Q: The target is a YgaB-like protein from Bacillales: MAVFEELVGRQMKIMDKLLALQSDIERCQEFEKTLTALGEMEELEALQKEIACKKRELDEIQELFQKQTKQVIMTFQKLEEPSSL
The starting nanobody is: QVQLQESGGGLVQAGESLRLSCAASGGTSSIQTSGWFRQAPGKEREFVASIIWSDGRTYAMDFVKGRFTISRDNSKNTLYLQMNSLKPEDTAVYYCAALNLSVILRKSKFYQYWGQGTQVTVSS

Predicted starting complex, target first:
Amino acid sequence: MAVFEELVGRQMKIMDKLLALQSDIERCQEFEKTLTALGEMEELEALQKEIACKKRELDEIQELFQKQTKQVIMTFQKLEEPSSL
Amino acid sequence: QVQLQESGGGLVQAGESLRLSCAASGGTSSIQTSGWFRQAPGKEREFVASIIWSDGRTYAMDFVKGRFTISRDNSKNTLYLQMNSLKPEDTAVYYCAALNLSVILRKSKFYQYWGQGTQVTVSS
């Protein structure tokens, strides 16, 4: 129970981080349109590099989320198995 | 509404140090990047340094590199600028500014929130 509950807690924190990063990327992409319209090329280049970095981080967090989801499922399946009865 | 209040300015002699503070209040969860700008009399407002709150990455312009250090205290929603080895050319009104993106932007027109400024005067 304690190991399973800890794994679920970690999964919830990863989900929160994933959602926050997705929202941050969306705000940056909306601002990218503004910089493009204004012709601010130096700031646009810096923002595009930052967006690419955030997207790589998002991919890493998504992979971690998938791997830990498997851990939660496997731990839950072990809790469902009959013991010596 | 986000409100920014600078403090710590004053009159000092060349070679001395000052530490500026910027306390943030009101809706501070929307602050993602904060920084310092300065404006000398008759000059345009210029970028000095900034920090991304989430990860602590900083950027400082070459004219202050090695002398000024930007930092933050997340628990107090307070931004700091440690200014060492001050020169007469550092004399300006220093402004705290913030924006709702996690990115280093160096032009003042992209910052959404501004303090009222604090005067720093460095005599020779």
């Amino acid at each position: 129970m304690a190991v399973f509950e800890e794994l679920v807690g970690r999964q919830m924190k990863i989900m929160d981080k994933l959602l926050a990063l997705q929202s941050d990327i969306e705000r940056c992409q909306e601002f990218e349109k503004t910089l493009t319209a204004l012709g601010e090329m130096e700031e646009l280049e810096a923002l595009q590099k930052e967006i690419a970095c955030k997207k790589r981080e998002l991919d890493e967090i998504q992979e971690l989320f998938q791997k830990q989801t498997k851990q939660v499922i496997m731990t839950f399946q072990k809790l469902e198995e009959p013991s010596s009865l | 509404q986000v409100q920014l209040q600078e403090s710590g300015g004053g009159l000092v002699q060349a070679g001395e140090s000052l530490r500026l503070s910027c306390a943030a209040s009101g809706g501070t969860s929307s602050i993602q990047t904060s920084g310092w700008f300065r404006q000398a009399p008759g000059k345009e407002r210029e970028f000095v340094a900034s920090i991304i709150w989430s990860d602590g990455r900083t950027y400082a312009m070459d004219f202050v590199k090695g002398r000024f250090t930007i930092s933050r205290d997340n628990s107090k929603n307070t931004l700091y600028l440690q200014m060492n080895s001050l020169k007469p050319e550092d004399t300006a009104v220093y402004y705290c500014a913030a924006l709702n993106l996690s990115v280093i932007l160096r032009k003042s027109k992209f910052y959404q929130y501004w303090g009222q400024g604090t005067q720093v005067t460095v005599s020779s």

A: Every structure here is modeled, and every effect on binding is a prediction rather than a measurement.

Q: What does S102P do, numbering sequentially along each chain?

A: Ser102, in the binder's CDR3 loop, only grazes target Asp24, Glu50 and Lys54. The swap is predicted to be tolerated, without gain, so the parent sequence, the best design so far, stays. Proline rests against Asp24 and makes a backbone hydrogen bond to Lys54.

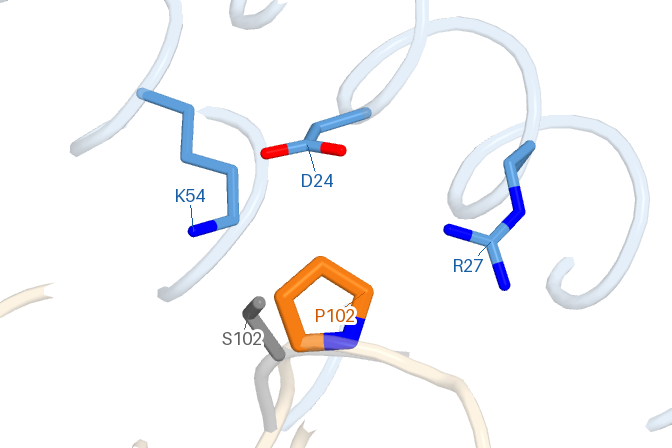
S102P is shown with the old side chain gray, the new one orange, and target Asp24, Arg27 and Lys54 blue. Only one of the repeated predictions is pictured each time, with dashes for its possible hydrogen bonds; the text counts only contacts that most of the models share.

Q: And S102N?

A: Replacing the same loosely engaged serine leaves the ranking about level. Asparagine hydrogen-bonds to target Asp24 and, through the backbone, Lys54, but these added bonds bring no evident advantage.

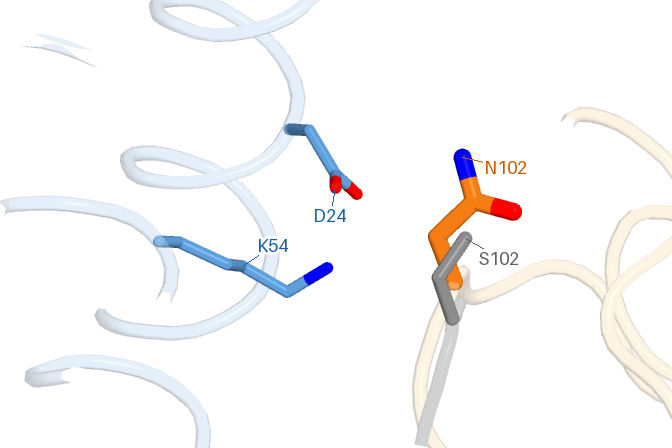
S102N is shown with target Asp24 and Lys54.

Q: What about L105H?

A: Leu105 in CDR3 lies against target Phe31 and Glu43. Histidine is expected to hurt. No reliable placement of the binder emerges, though a polar ring plausibly suits Phe31 less than leucine does.

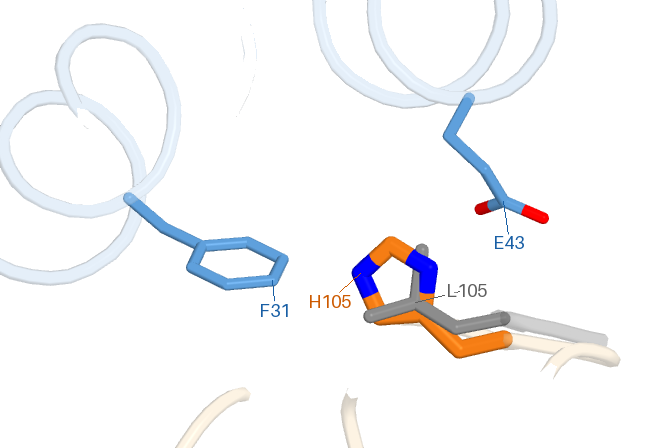
L105H is shown with target Phe31 and Glu43.

Q: How does Q32E fare?

A: Gln32, in CDR1, just brushes target Arg27. The predicted effect is neutral. Glutamate forms a salt bridge with Arg27 but sits near the target's negative Asp24, so attraction and repulsion may cancel.

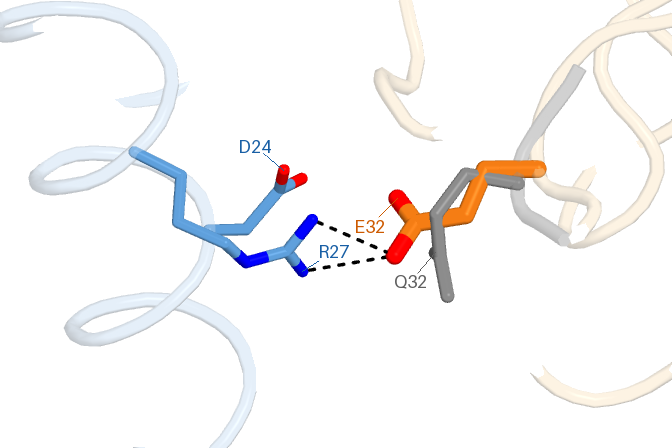
Q32E is shown with target Asp24 and Arg27.

Q: What happens with N100Y?

A: Asn100 in CDR3 makes a backbone hydrogen bond to target Arg27. Tyrosine ranks about the same. It loses the bond and hardly reaches Arg27, suggesting that bond is dispensable.

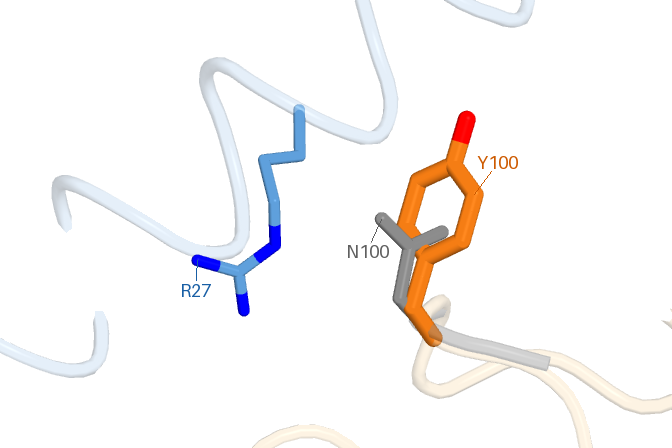
N100Y is shown with target Arg27.

Q: And S102L?

A: This round replaces the serine skimming target Asp24, Glu50 and Lys54, and it ranks lower. The binding geometry is uncertain, but a sizable greasy side chain may be unwelcome among those charges.

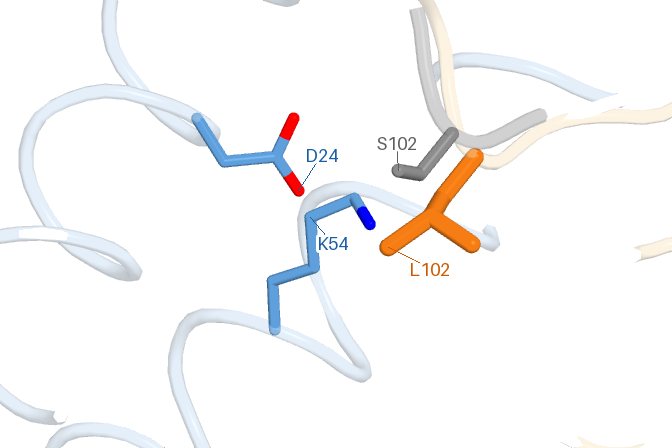
S102L is shown with target Asp24 and Lys54.

Q: What does N100W do?

A: It replaces the asparagine whose backbone bonds to target Arg27, and is predicted to be tolerated, leaving the parent sequence unchanged. Tryptophan leans on Arg27, perhaps trading one modest contact for another.

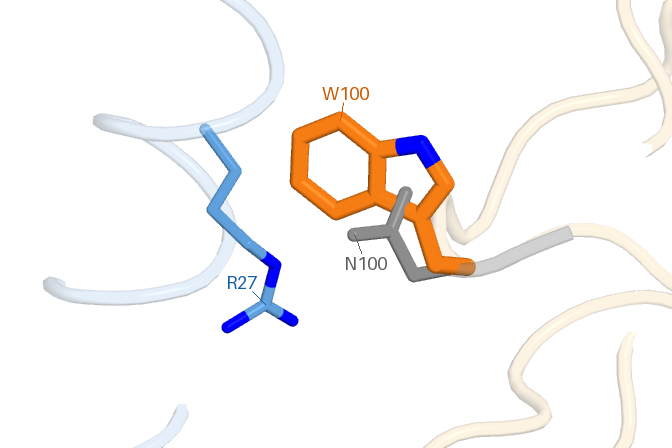
N100W is shown with target Arg27.

Q: What about S102R?

A: Ser102 still makes only glancing contact with target Asp24, Glu50 and Lys54. Arginine is expected to help and enters the parent sequence. It forms salt bridges with target Glu50 and Glu57, while binder Gln32 gains a hydrogen bond to Asp24. Reaching these acids probably outweighs sitting near positive Lys54.

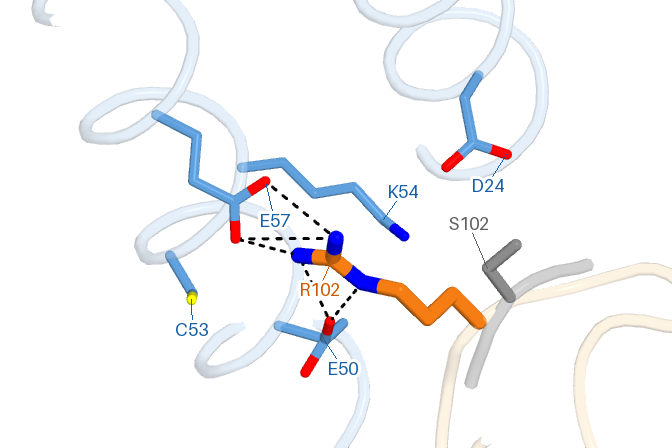
S102R is shown with target Asp24, Glu50, Lys54 and Glu57.

Q: How does Q32R compare?

A: Gln32 now hydrogen-bonds to target Asp24. The predicted effect is positive, and the swap is kept. Arginine makes a salt bridge with Asp24, a charge pairing that likely explains the gain, even though binder Arg102 loses its bridge to target Glu50.

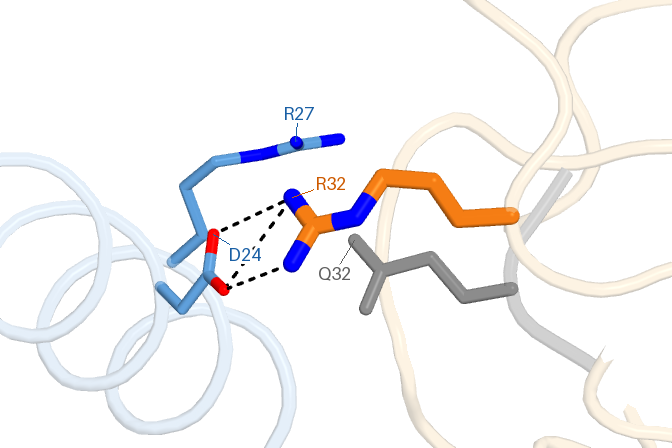
Q32R is shown with target Asp24 and Arg27.

Q: And R102H?

A: Arg102 pairs with target Glu57 and makes a backbone hydrogen bond to Lys54. Histidine ranks lower. It hydrogen-bonds to target Glu50 and touches Lys54, but is probably too short and too weakly charged to replace the Glu57 bridge.

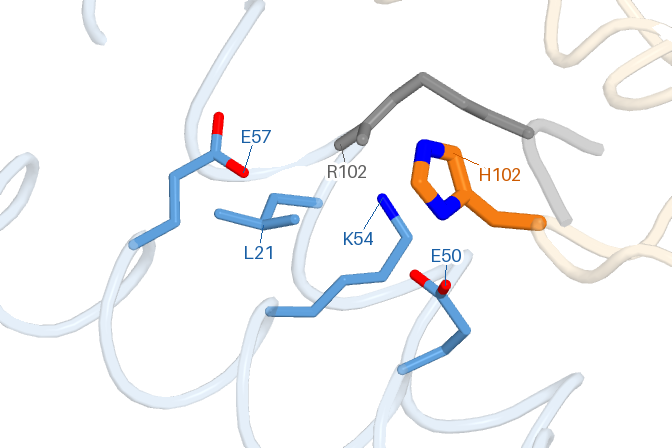
R102H is shown with target Glu50, Lys54 and Glu57.

Q: What about R102P?

A: Replacing that same arginine, with its links to target Glu57 and Lys54, is predicted to be damaging. Proline nestles against target Asp24, Cys28 and Lys54 but offers no charge. Binder Asp55 and Arg57 also end up near like charges, target Glu50 and Lys54 respectively, which may add to the cost.

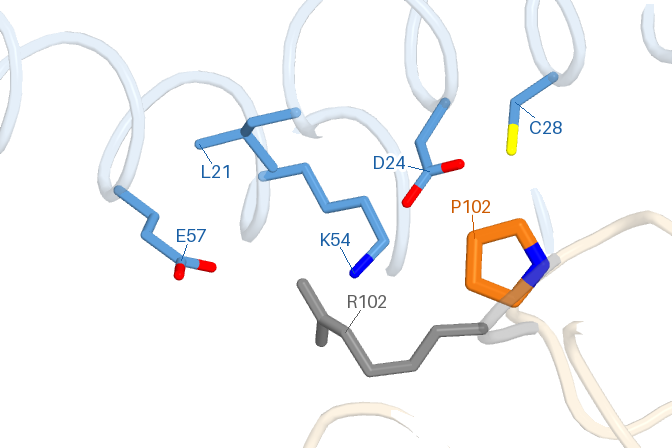
R102P is shown with target Asp24, Cys28, Lys54 and Glu57.

Q: What happens with V103Y?

A: Val103 in CDR3 sits against target Cys28 and Glu50. Tyrosine ranks far lower. It contacts target Leu47 and Glu50, but the binder shifts and loses backbone hydrogen bonds to target Arg27 and Lys54. The ring seems too bulky for this spot.

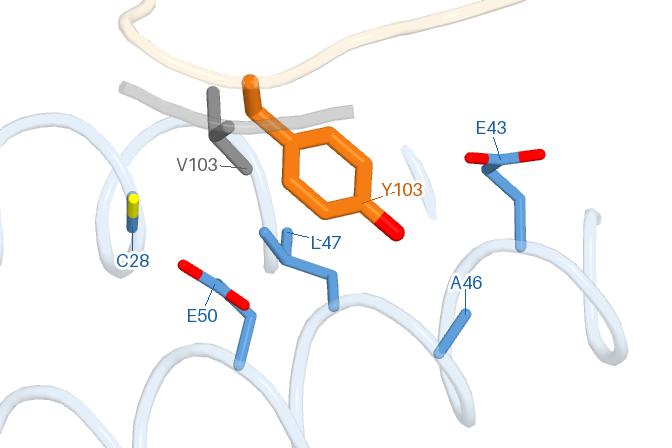
V103Y is shown with target Cys28, Leu47 and Glu50.

Q: And R32K?

A: Arg32 holds the salt bridge to target Asp24. The predicted effect is strongly negative. Lysine keeps the charge yet finds no stable target contact, suggesting that the pairing depends on arginine's longer reach and forked hydrogen-bonding tip.

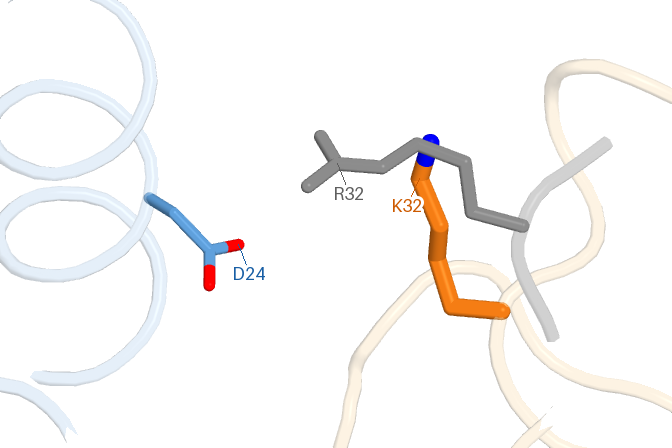
R32K is shown with target Asp24.

Q: What does L101T do?

A: Leu101 in CDR3 touches target Asp24, Arg27, Cys28 and Phe31. Threonine is predicted to be advantageous and joins the parent sequence. It keeps all those contacts but Cys28, while binder Arg102 gains a salt bridge to Asp24, Val103 reaches Phe31 and Asn100 settles against Arg27. The smaller side chain may let its neighbors fit more closely.

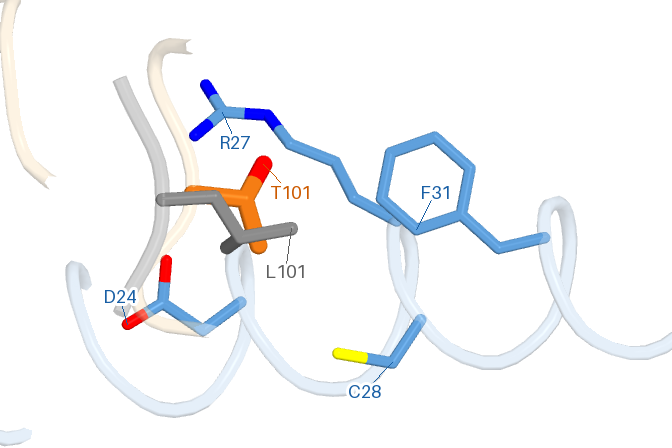
L101T is shown with target Asp24, Arg27, Cys28 and Phe31.

Q: How does R102P fare in this parent sequence?

A: Arg102 now bridges both target Asp24 and Glu57, besides its backbone bond to Lys54. Proline is expected to hurt badly. It again meets target Asp24, Cys28 and Lys54, but the binder shifts and its Thr101 leaves Asp24 and Arg27. With another salt bridge at stake, there is probably more to lose than before.

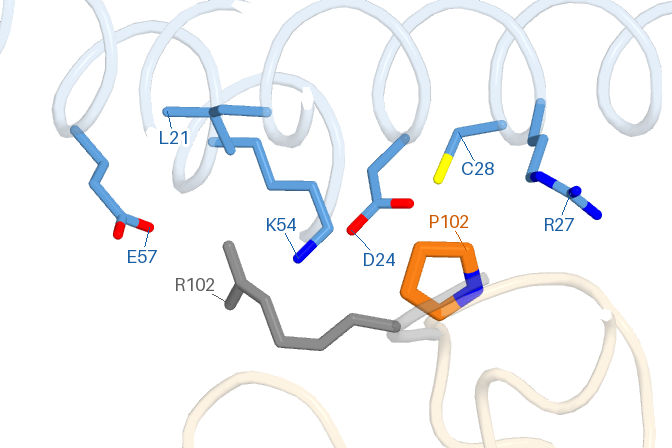
R102P is shown with target Asp24, Arg27, Cys28, Lys54 and Glu57.

Q: What about F110I?

A: Phe110 in CDR3 covers target Phe31, Thr34 and Leu35. This round ranks lower. Isoleucine retains Phe31 and Leu35 but misses Thr34, and binder Arg32 loses its bridge to target Asp24. The broad ring likely fills this largely hydrophobic patch better.

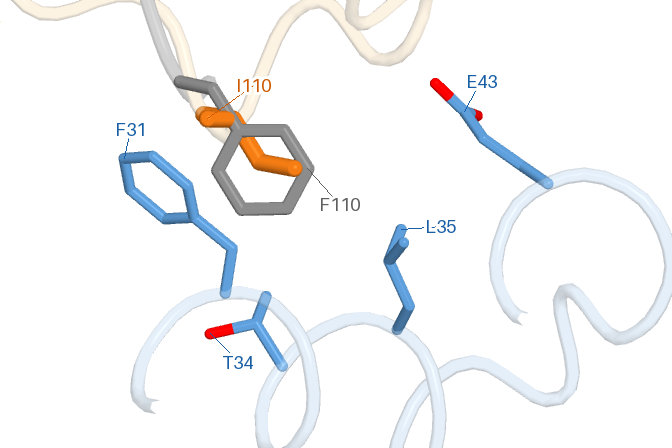
F110I is shown with target Phe31, Thr34 and Leu35.

Q: And L105Q?

A: Leu105 rests on target Phe31. Glutamine is predicted to be highly damaging. The modeled complex is too uncertain to read contacts from, but together with the histidine result, this suggests the position needs a nonpolar side chain.

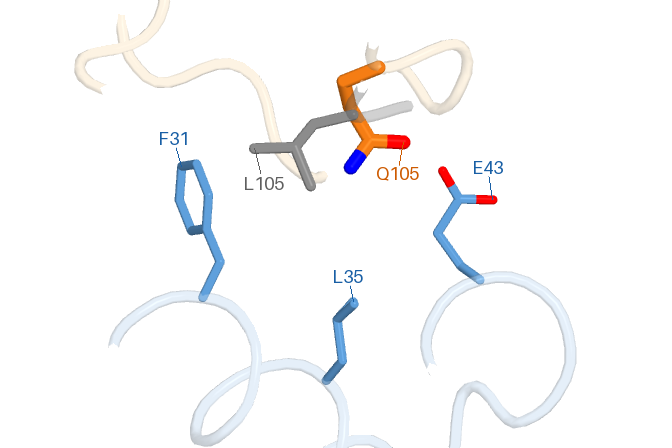
L105Q is shown with target Phe31, Leu35 and Glu43.

Q: What happens with K107I?

A: Lys107 in CDR3 lies along Glu40, in a target loop, and forms a salt bridge with it. Isoleucine ranks much lower. It touches target Glu40 and Glu43 but cannot pair with either charge, the likely reason for the drop. Binder Ile104 also loses its backbone hydrogen bond to target Glu50.

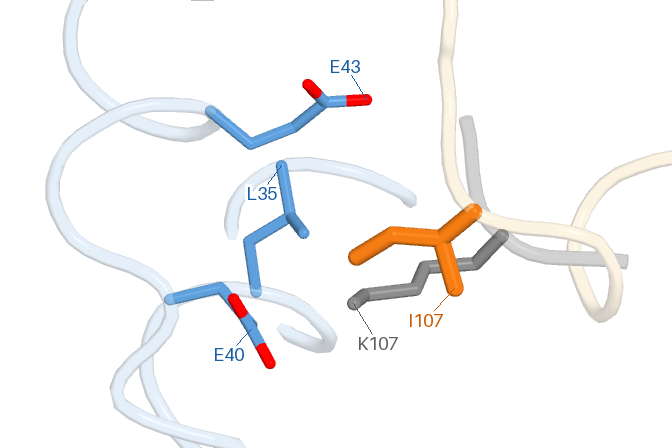
K107I is shown with target Leu35, Glu40 and Glu43.

Q: Which design ranks highest overall?

A: The one carrying Q32R, L101T and S102R: QVQLQESGGGLVQAGESLRLSCAASGGTSSIRTSGWFRQAPGKEREFVASIIWSDGRTYAMDFVKGRFTISRDNSKNTLYLQMNSLKPEDTAVYYCAALNTRVILRKSKFYQYWGQGTQVTVSS

It ranks far higher than the starting nanobody, with moderate confidence in its predicted interface.

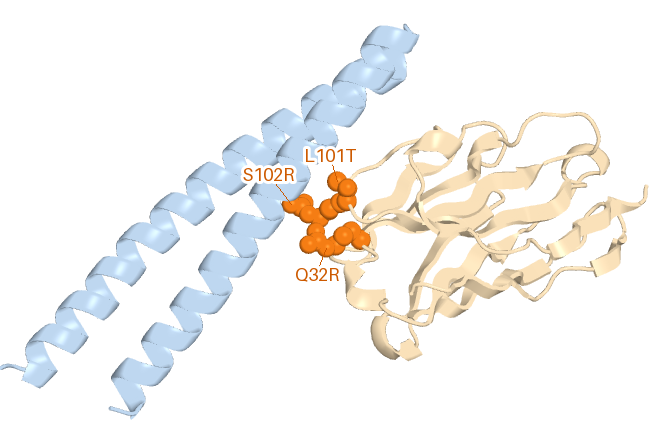
The final complex is shown with the target pale blue, the binder pale orange and the changed side chains as orange spheres.

Q: What does this target want from a binder?

A: The predictions favor positive side chains that reach the target's acids, around a nonpolar contact with its helical Phe31. On the binder, that means Arg32 for Asp24, Arg102 for Asp24 and Glu57, and Lys107 for Glu40. Binder Arg57 also pairs with Glu50, though no swap tests it.

Around target Phe31, they favor compact Thr101 and Val103, hydrophobic Leu105 and aromatic Phe110, while binder position 100 accepts large rings without benefit. They argue against lysine at 32, giving up arginine at 102, a bulky ring at 103, polar residues at 105, removing the charge at 107, and trading the ring at 110 for isoleucine.